# Editing an antibody against a Variovorax cysteine-rich secretory protein

The starting design is an antibody Fv that sits with its CDR-H3 loop along a strand and neighbouring helices of the target, a cysteine-rich secretory protein family member from Variovorax sp. 770b2. All structures and binding changes here come from computer prediction, not measurement.

Target sequence: MAPIAPVAPAAPAVAPATPPATSSTDLPKTAFQQEALDAHNKARAEEGKGLSSLKWSAKLQTDAQAWADQCAFSHQVPAGEGQNLFATSKPTATASEAVHDWMTEKAGYTYGAAGGTCVPGKMCGHYTQVIWQDTTEVGCAVKTCETMKDGISPGTILVCNYSPAGNFIGRPPYRAQ

Starting design: VH: QVQLVQSGAEVKKPGSSVKVSCKASGGSVSDFPLSWVRQAPGQGLEWMGWINSGFRKTNYAQKFQGRVIITADESSNTAYMELNSLKSEDTAVYYCAKRQDIKKLQIGQSTGSGLDIWGQGTMVTVSS VL: DIVLTQTPLSLPVSLGDQASISCRSSQSLVDSNGNSKLHWYLQKPGQSPKLLIYKASFRYSGVPDRFSGSGSGTDFTLKISRVEAEDLGVYFCSQTGEGNPITFGAGTKLELK

Predicted complex (target, then binder):
């Protein structure tokens, strides 16, 4: 296990069924979805690296929801998409708490132009995906699971999918300014 | 940081009941599963059950089914374990323990699922 | 119920020795992510158990690197590379299934010769 690596499932997903559609009506539909978009964009703005705001994607939300509905604490993501997972033993989860938890990983991360490093034994890949400069879209879903496979059961799973995927080995999350 | 503080030692007669409390601080009792584990003098550890009070769910070890009741009170942030029909073999130290939070997953990394925070233990003595 | 069998039950050592403790599970403990749901605890005299190793090989926060866990599936080992006085006590393996009963091994007492 490599403690360094922006490790996300860069390639393990099945091929996507359909390319993401571009639409002017592709906006968050629920308070949860708006909170998820806002939490990501707040984190990206606070990074101070000139990162663009993410746009919401109904396609990515649909993919995230399909996976969340399986109630399995494991990754499954279409090719070309990135994914962050959050789970809690509570019957609810907010997007703000998930993004906050992912951003705590910054403390263990050291930037490097050819890819950064992460303190051994810690995770950094959720943080690097949230702030991945070349990622342009996000979609998130949440599911309360009376039974969860491979995780705390019962629990709530929150899934965010990203396009283009971040966390390529050998690449930094953003280019130095 | 979550901390678990248990009620004091108890001496009970056979046939009676005991109710041990476990007060949480630094986190809500509804935010994590809480287990009860006992240890008879000179013996190993024996899991009794857990509660997830957020989901209103309990799970009891088969050995204790019908004798143990695990509850939680969110307003006092306290979990309870009640063991009924006490026998001398129920003499033990009783612990509450919190499971590690499994909040995120990254390929090639694992977050914990062990019992990471334990109360100090409550000695329950059952004797005539 | 999943049964965990620890060997040895007593392990006399001298300070500075390497120590090795085995835990065998009656069923595979591997989940779909490839992690084995096997944990190690140390209980020092008069104290609550303390988590050392979770999911077979990950050291809990603050645990010295002289402790290491290995194994997968049904066979697991805890090693102490150089035993110190504060390492004495009883070591328990445990499995923690989601929604399943938690079980413990019988314990291994690490004690001075």
């Amino acid at each position: 296990m490599a403690p360094i690596a922006p490790v996300a499932p860069a390639a393990p997903a099945v091929a996507p069924a359909t390319p993401p559609a571009t639409s002017s009506t592709d906006l968050p539909k629920t308070a949860f979805q708006q909170e998820a978009l806002d939490a990501h964009n707040k984190a990206r703005a606070e990074e101070g690296k000139g990162l663009s705001s993410l746009k919401w994607s109904a396609k990515l939300q649909t993919d995230a929801q399909a996976w969340a509905d399986q109630c399995a604490f494991s990754h499954q993501v279409p090719a070309g998409e990135g994914q962050n997972l959050f789970a809690t033993s509570k019957p609810t989860a907010t997007a703000s708490e998930a993004v906050h938890d992912w951003m705590t990983e910054k403390a263990g991360y050291t930037y490097g132009a050819a890819g950064g490093t992460c303190v051994p034994g810690k995770m950094c890949g959720h943080y690097t995906q949230v702030i991945w400069q070349d990622t342009t879209e996000v979609g998130c879903a949440v599911k309360t699971c009376e039974t969860m496979k491979d995780g705390i059961s019962p629990g709530t799973i929150l899934v965010c999918n990203y396009s283009p995927a971040g966390n390529f080995i050998g690449r930094p999350p953003y280019r130095a300014q | 940081q979550v901390q678990l503080v248990q009620s004091g030692a108890e001496v009970k007669k056979p046939g009676s009941s005991v109710k041990v409390s476990c007060k949480a601080s630094g986190g809500s009792v509804s935010d994590f599963p809480l287990s009860w584990v006992r240890q008879a003098p000179g013996q190993g550890l024996e899991w009794m059950g857990w509660i997830n009070s957020g989901f209103r769910k309990t799970n009891y070890a088969q050995k204790f089914q019908g004798r143990v009741i695990i509850t939680a009170d969110e307003s006092s942030n306290t979990a309870y374990m009640e063991l009924n029909s006490l026998k001398s073999e129920d003499t033990a130290v009783y612990y509450c323990a919190k499971r590690q939070d499994i909040k995120k997953l990254q390929i090639g990394q694992s977050t914990g699922s062990g019992l990471d925070i334990w109360g100090q233990g409550t000695m329950v003595t059952v004797s005539s | 119920d999943i049964v965990l069998t620890q060997t040895p039950l007593s392990l006399p050592v001298s300070l500075g020795d390497q120590a090795s403790i085995s835990c065998r599970s009656s069923q595979s403990l591997v989940d779909s992510n490839g992690n084995s749901k096997l944990h190690w605890y140390l209980q020092k005299p008069g104290q609550s158990p303390k988590l050392l190793i979770y999911k077979a090989s990950f050291r809990y926060s603050g645990v010295p690197d002289r402790f290491s866990g290995s194994g997968s599936g049904t066979d697991f080992t805890l090693k102490i590379s150089r035993v110190e006085a504060e390492d004495l006590g009883v070591y328990f393996c445990s499995q923690t299934g989601e929604g399943n009963p938690i079980t413990f091994g019988a314990g291994t007492k690490l004690e001075l010769k």

Binder residues are marked HC (heavy chain) or LC (light chain), numbered sequentially along each chain; all others are the target's.

In CDR-H3, HC K103 pairs its backbone with A87, HC K104 forms salt bridges with D101 and E105, and HC L105 rests against F73, S74, H75 and L85. In CDR-H2, HC F55 lies against P91 and P154, while CDR-L1 reaches S74 and D150. This design is the first running best.

## HC R99L, I107V, Q109G and LC F58R

Are these edits predicted to harm binding? Yes, they are deleterious. HC Q109 hydrogen-bonds to the K122 backbone and leans on M123, and glycine does neither. The other positions have little or no contact, making the lost glutamine the likeliest cause.

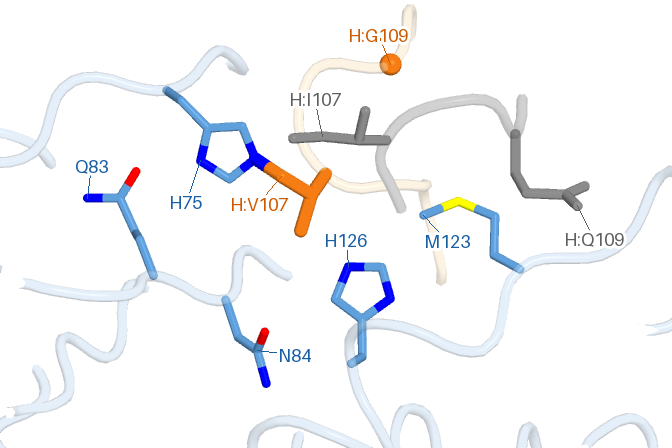
HC I107V and Q109G near target H75, M123 and H126, with the old binder overlaid on the new pose (old side chains gray, new orange, target blue). Each close-up shows one of several predicted models, with close polar atoms joined by dashes; the text follows the consensus of the predictions, so the two can differ.

## HC L105F and LC D31E

Is this variant predicted to improve on the running best? No, it is a large step backward. HC F105 keeps leucine's neighbours but loses the backbone hydrogen bond to H75, and HC Q109 lets go, suggesting that the ring displaces the loop. LC E31 still holds a negative charge beside D150.

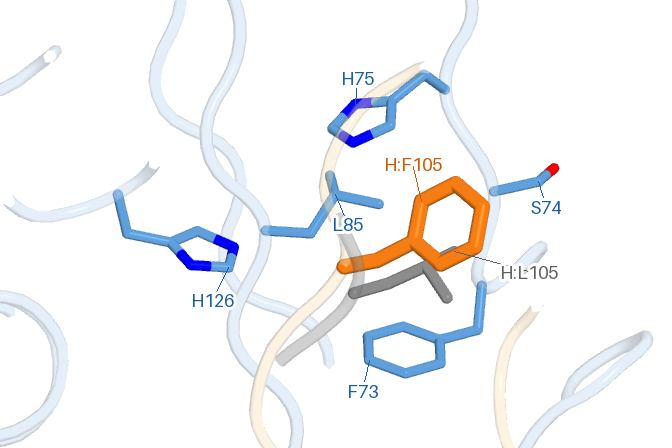
HC L105F among target F73, H75 and L85.

## HC P33N, G54R, I107V and LC E98I

Is this variant expected to bind more tightly? No, far more weakly, with no reliable pose. Only HC P33 has a firm contact to lose, against S89. Replacing this proline or HC G54 might reshape a loop, but the cause is unresolved.

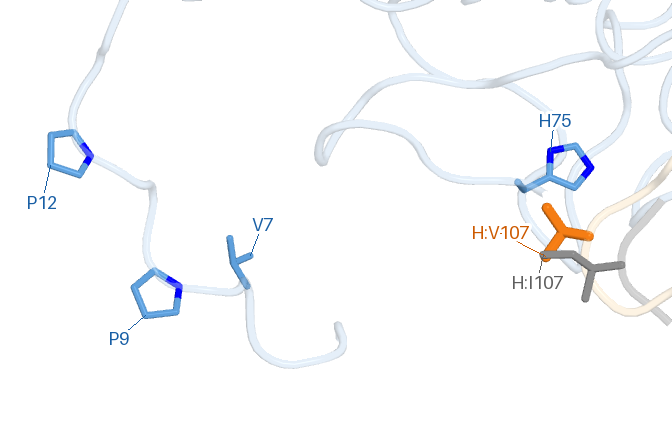
HC I107V near target V7, P9 and H75.

## HC F55W and LC E98A

Does this pair hurt predicted binding? Yes, it does. Tryptophan extends the CDR-H2 contact to C145 and E146 and bonds to the S89 backbone, but HC N52 loses its own bond there and HC K57 leaves P154. The larger ring may crowd its neighbours. LC A98 gives up only glancing contacts.

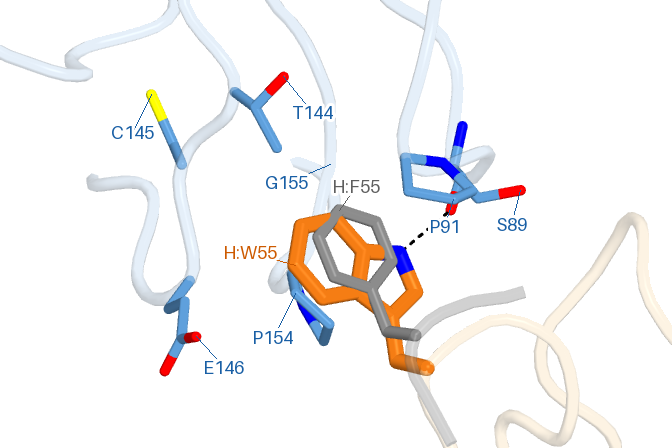
HC F55W beside target P91, E146 and P154.

## HC R99V, L105Y and LC N33F, E98T

Does the model favor this variant over the running best? No, it is a step backward, and the pose shifts. HC Y105 leaves leucine's site for F86, D101 and W102, perhaps because it is too large. LC F33 loses asparagine's contacts with F73 and S74.

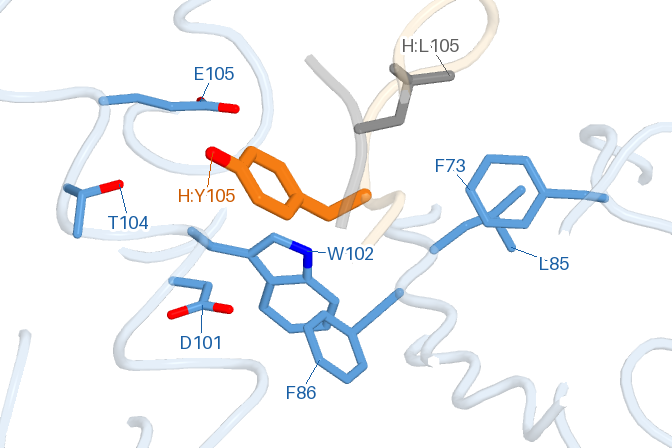
HC L105Y near target F86, D101 and W102, with the old binder overlaid on the new pose.

## HC G108L and LC F58Y

Does modelled binding tighten? No, it is much weaker, and no convincing complex forms. HC G108 only grazes M1 and LC F58 has no lasting contact, so contacts do not explain this. CDR-H3 may need glycine's backbone freedom.

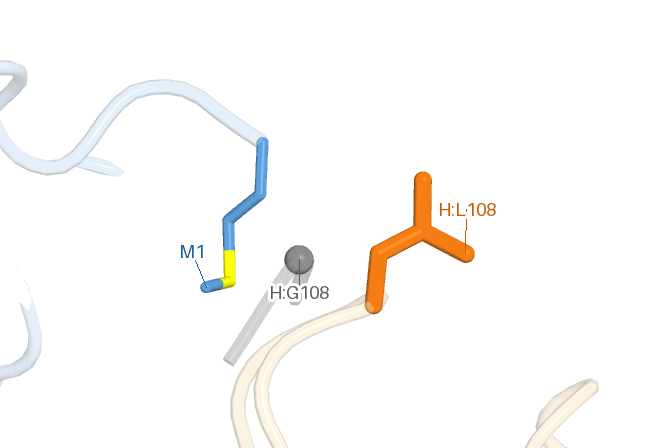
HC G108L near target M1, overlaid on the earlier pose.

## HC F32M, F55H and LC S32A, N33Q

Are these edits deleterious in the prediction? Yes, they are. The smaller, more polar HC H55 bonds to the S89 backbone but leaves T144. LC A32 loses serine's hydrogen bonds to D150, and LC Q33 turns from F73 and S74 toward D150. Either region could account for the decline.

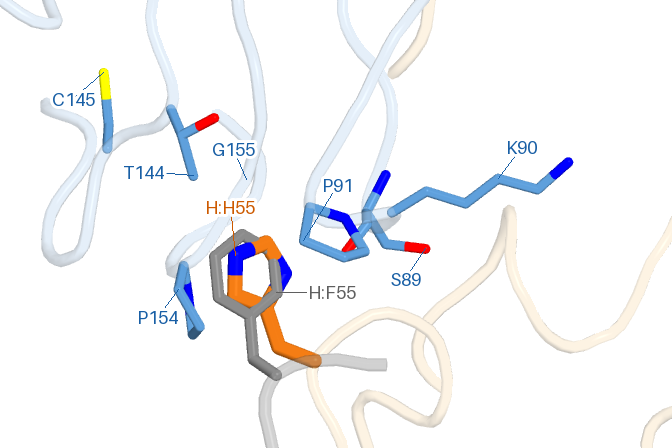
HC F55H beside target S89, P91 and P154.

## HC G54P, L105E, I107W and LC F58Y

Is this a predicted improvement? No, it falls far behind, without a dependable pose. HC L105E puts a charge where leucine meets the greasy F73 and L85, a plausible penalty, though proline could also strain CDR-H2.

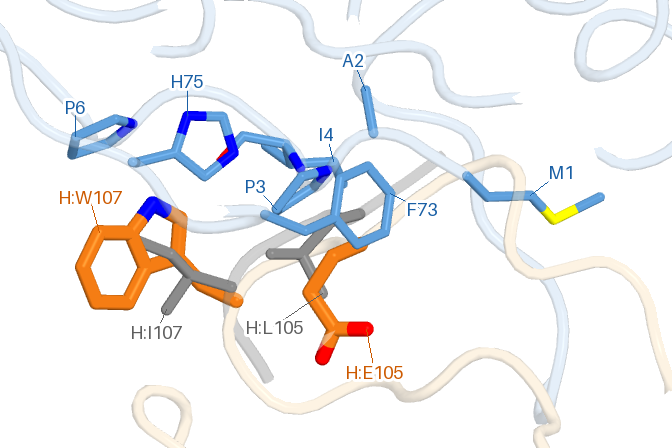
HC L105E and I107W near target P6, F73 and H75.

## HC G108S and LC D31V

Should this variant bind more tightly in the model? No, binding is far weaker and the pose uncertain. Valine removes the like charge beside D150, which might seem helpful. Any benefit may be masked by losing the flexible HC G108.

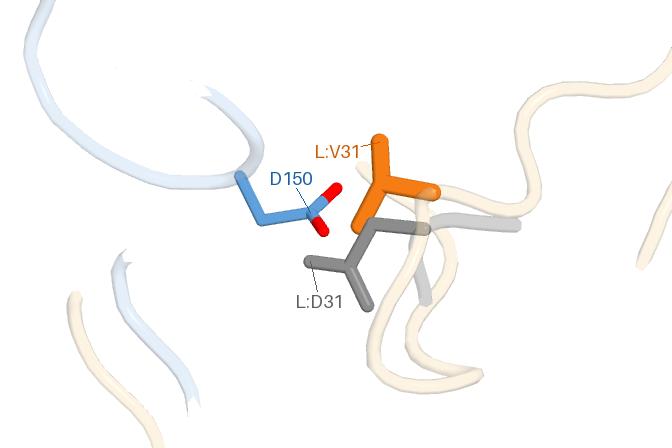
LC D31V near target D150, overlaid on the earlier pose.

## HC K57F and L105W

Is this pair expected to damage binding? Yes, severely, leaving no trustworthy pose. Phenylalanine cannot replace the salt bridge from HC K57 to E146, and tryptophan is probably too bulky for leucine's site.

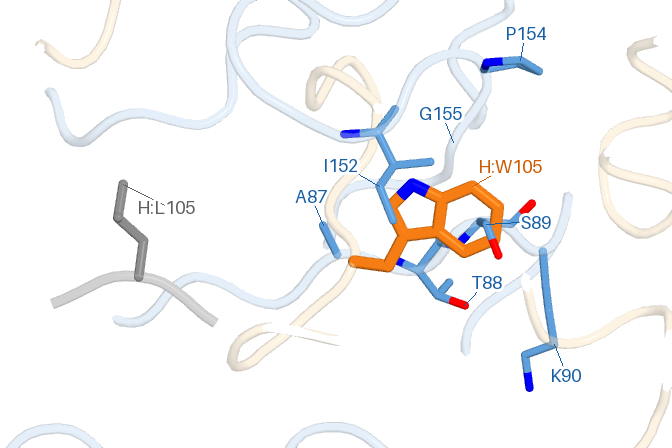
HC L105W with target A87, S89 and I152, overlaid on the earlier pose.

## HC I107R and LC S32L

Does this variant come out ahead in the prediction? Yes, it is an improvement, and both edits enter the running best. LC L32 keeps the backbone hydrogen bond to D150 and trades serine's side-chain bond for packing against that residue. HC R107 makes no lasting contact, where isoleucine brushed the target's N-terminal stretch. Leucine's packing, or a charge in place of an exposed greasy residue, could explain the gain.

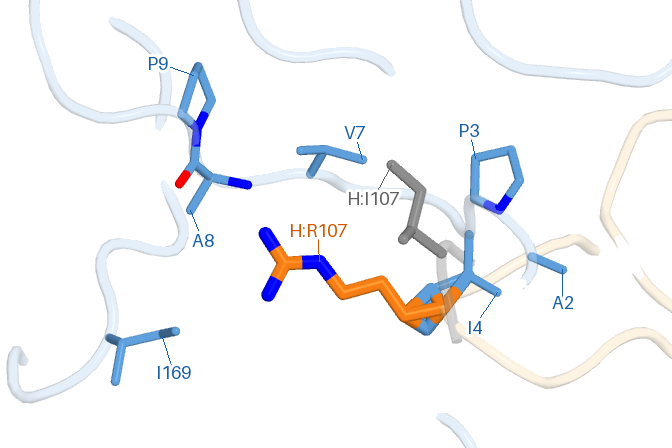
HC I107R near target I4, V7 and P9.

## HC F55L and LC N33D

Is tighter binding predicted for this pair? No, it is far weaker, with no settled pose. Leucine lacks the flat ring that suits P91 and P154. Aspartate replaces the asparagine bonded to the F73 backbone and adds negative charge near D150.

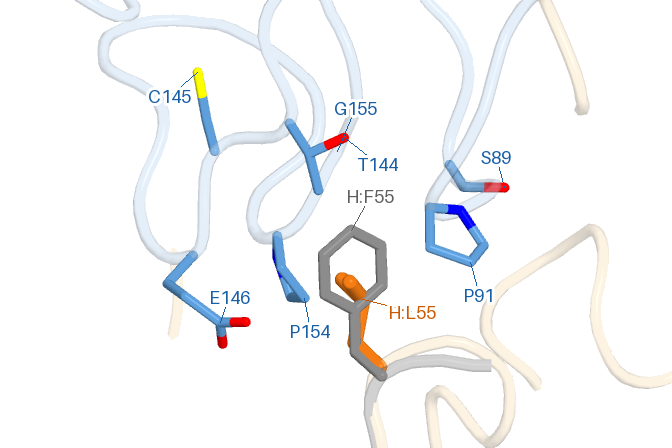
HC F55L near target P91, T144 and P154, overlaid on the earlier pose.

## HC R99Q, K103R and LC N33G, E98K

Do these edits impair computed binding? Yes, they are deleterious. HC R103 preserves lysine's contacts with F86 and A87, so the cost probably lies elsewhere. HC Q99 loosens from I152, LC G33 leaves F73 and S74, and LC K98 loses the contacts glutamate now makes with K149 and D150, despite its complementary charge.

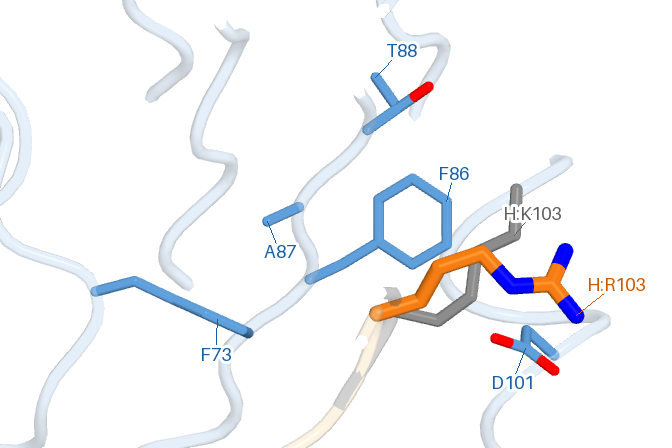
HC K103R beside target F86 and A87.

## HC F32L, N52G, R99K and G108D

Is this variant modelled as an advance? No, it is a major setback, and its placement is unreliable. The edits remove the HC N52 side chain that bonds to S89, alter the contact with I152 and again replace HC G108. Their effects cannot be separated.

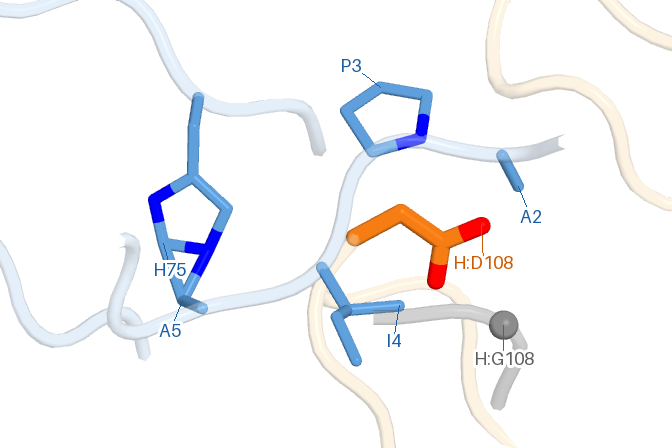
HC G108D near target P3, I4 and H75, overlaid on the earlier pose.

## HC G108L and LC N33F

Does the prediction show a tighter complex? No, a much weaker one, with no credible pose. Phenylalanine cannot make the hydrogen bond from LC N33 to F73, and leucine may restrict the CDR-H3 turn.

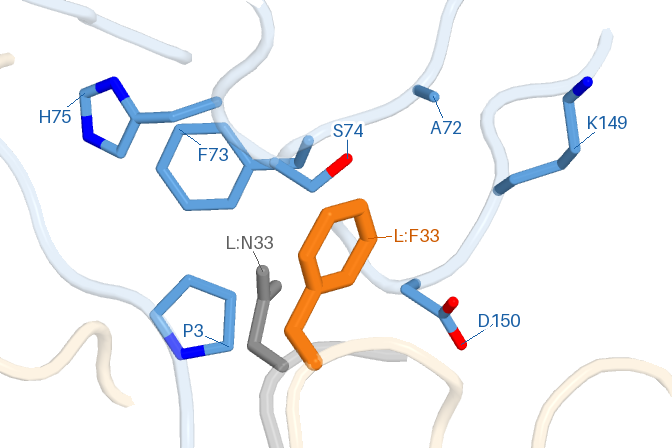
LC N33F near target F73, S74 and D150, overlaid on the earlier pose.

## HC R56G, K103G, S113D and G114A

Are these edits predicted to be deleterious? No, they are advantageous, and all join the running best. HC G103 keeps the backbone pairing with A87, while HC I102 takes over lysine's place against F86. HC D101 gains a backbone bond with S89 as HC N52 loses its bond there, and HC K104 reaches M123. Removing the lysine may let the loop settle along the strand, though the other edits, none touching the target, could contribute.

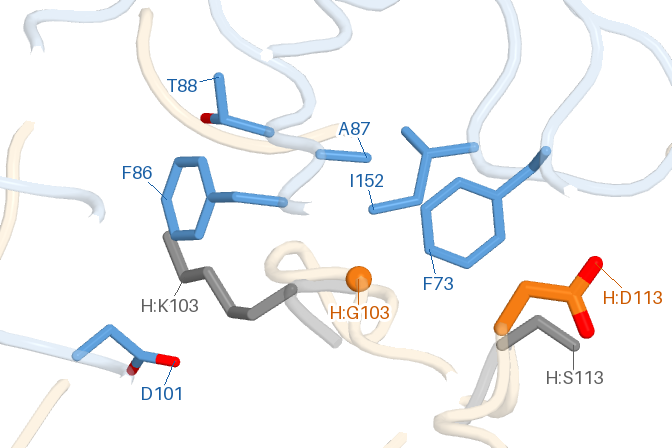
HC K103G and S113D with target F86, A87 and I152.

## HC Q106S and LC L32F

Does this pair improve on the running best in the model? No, it is a large step backward. Serine seems too short to keep glutamine's hold on M123 and the G125 backbone, and HC K104 and Q109 also leave M123. LC F32 stays on D150 but exchanges S74 for K149.

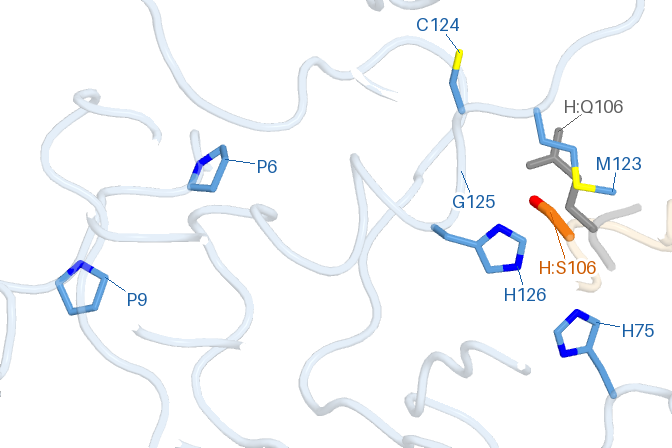
HC Q106S near target M123, G125 and H126.

## What this target wants

The best design carries HC R56G, K103G, I107R, S113D, G114A and LC S32L. It is predicted to bind far better than the start, with a confidently modelled interface.

Final design: VH: QVQLVQSGAEVKKPGSSVKVSCKASGGSVSDFPLSWVRQAPGQGLEWMGWINSGFGKTNYAQKFQGRVIITADESSNTAYMELNSLKSEDTAVYYCAKRQDIGKLQRGQSTGDALDIWGQGTMVTVSS VL: DIVLTQTPLSLPVSLGDQASISCRSSQSLVDLNGNSKLHWYLQKPGQSPKLLIYKASFRYSGVPDRFSGSGSGTDFTLKISRVEAEDLGVYFCSQTGEGNPITFGAGTKLELK

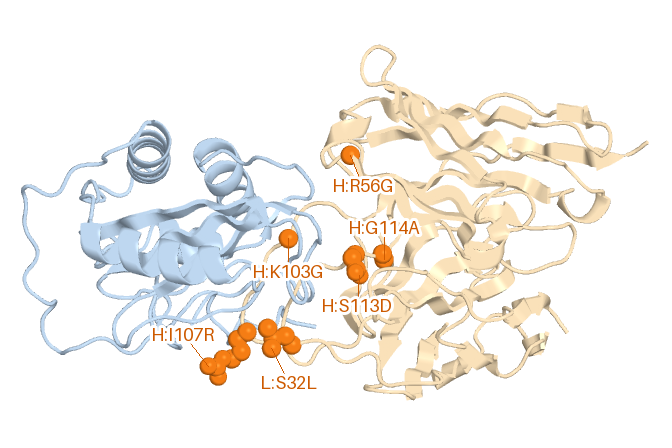
The whole final complex, with the target pale blue, the binder pale orange and changed side chains as orange spheres.

The predictions favor a CDR-H3 whose backbone pairs with target A87 and S89, with glycine serving at HC 103 and isoleucine at HC 102 covering F86. They favor a positive charge at HC 104 for target D101 and E105, leucine at HC 105 against F73 and L85, and long polar glutamines at HC 106 and 109 around M123.

Flanking that core, they favor phenylalanine at HC 55 against P91 and P154, lysine at HC 57 for E146, leucine at LC 32 against S74 and D150, and asparagine at LC 33 for the F73 backbone.

They disfavor aromatic or acidic residues at HC 105, shortening the glutamines, and replacing HC F55, HC G108 or LC N33. Because every variant combines edits, these preferences are inferences from patterns rather than isolated effects.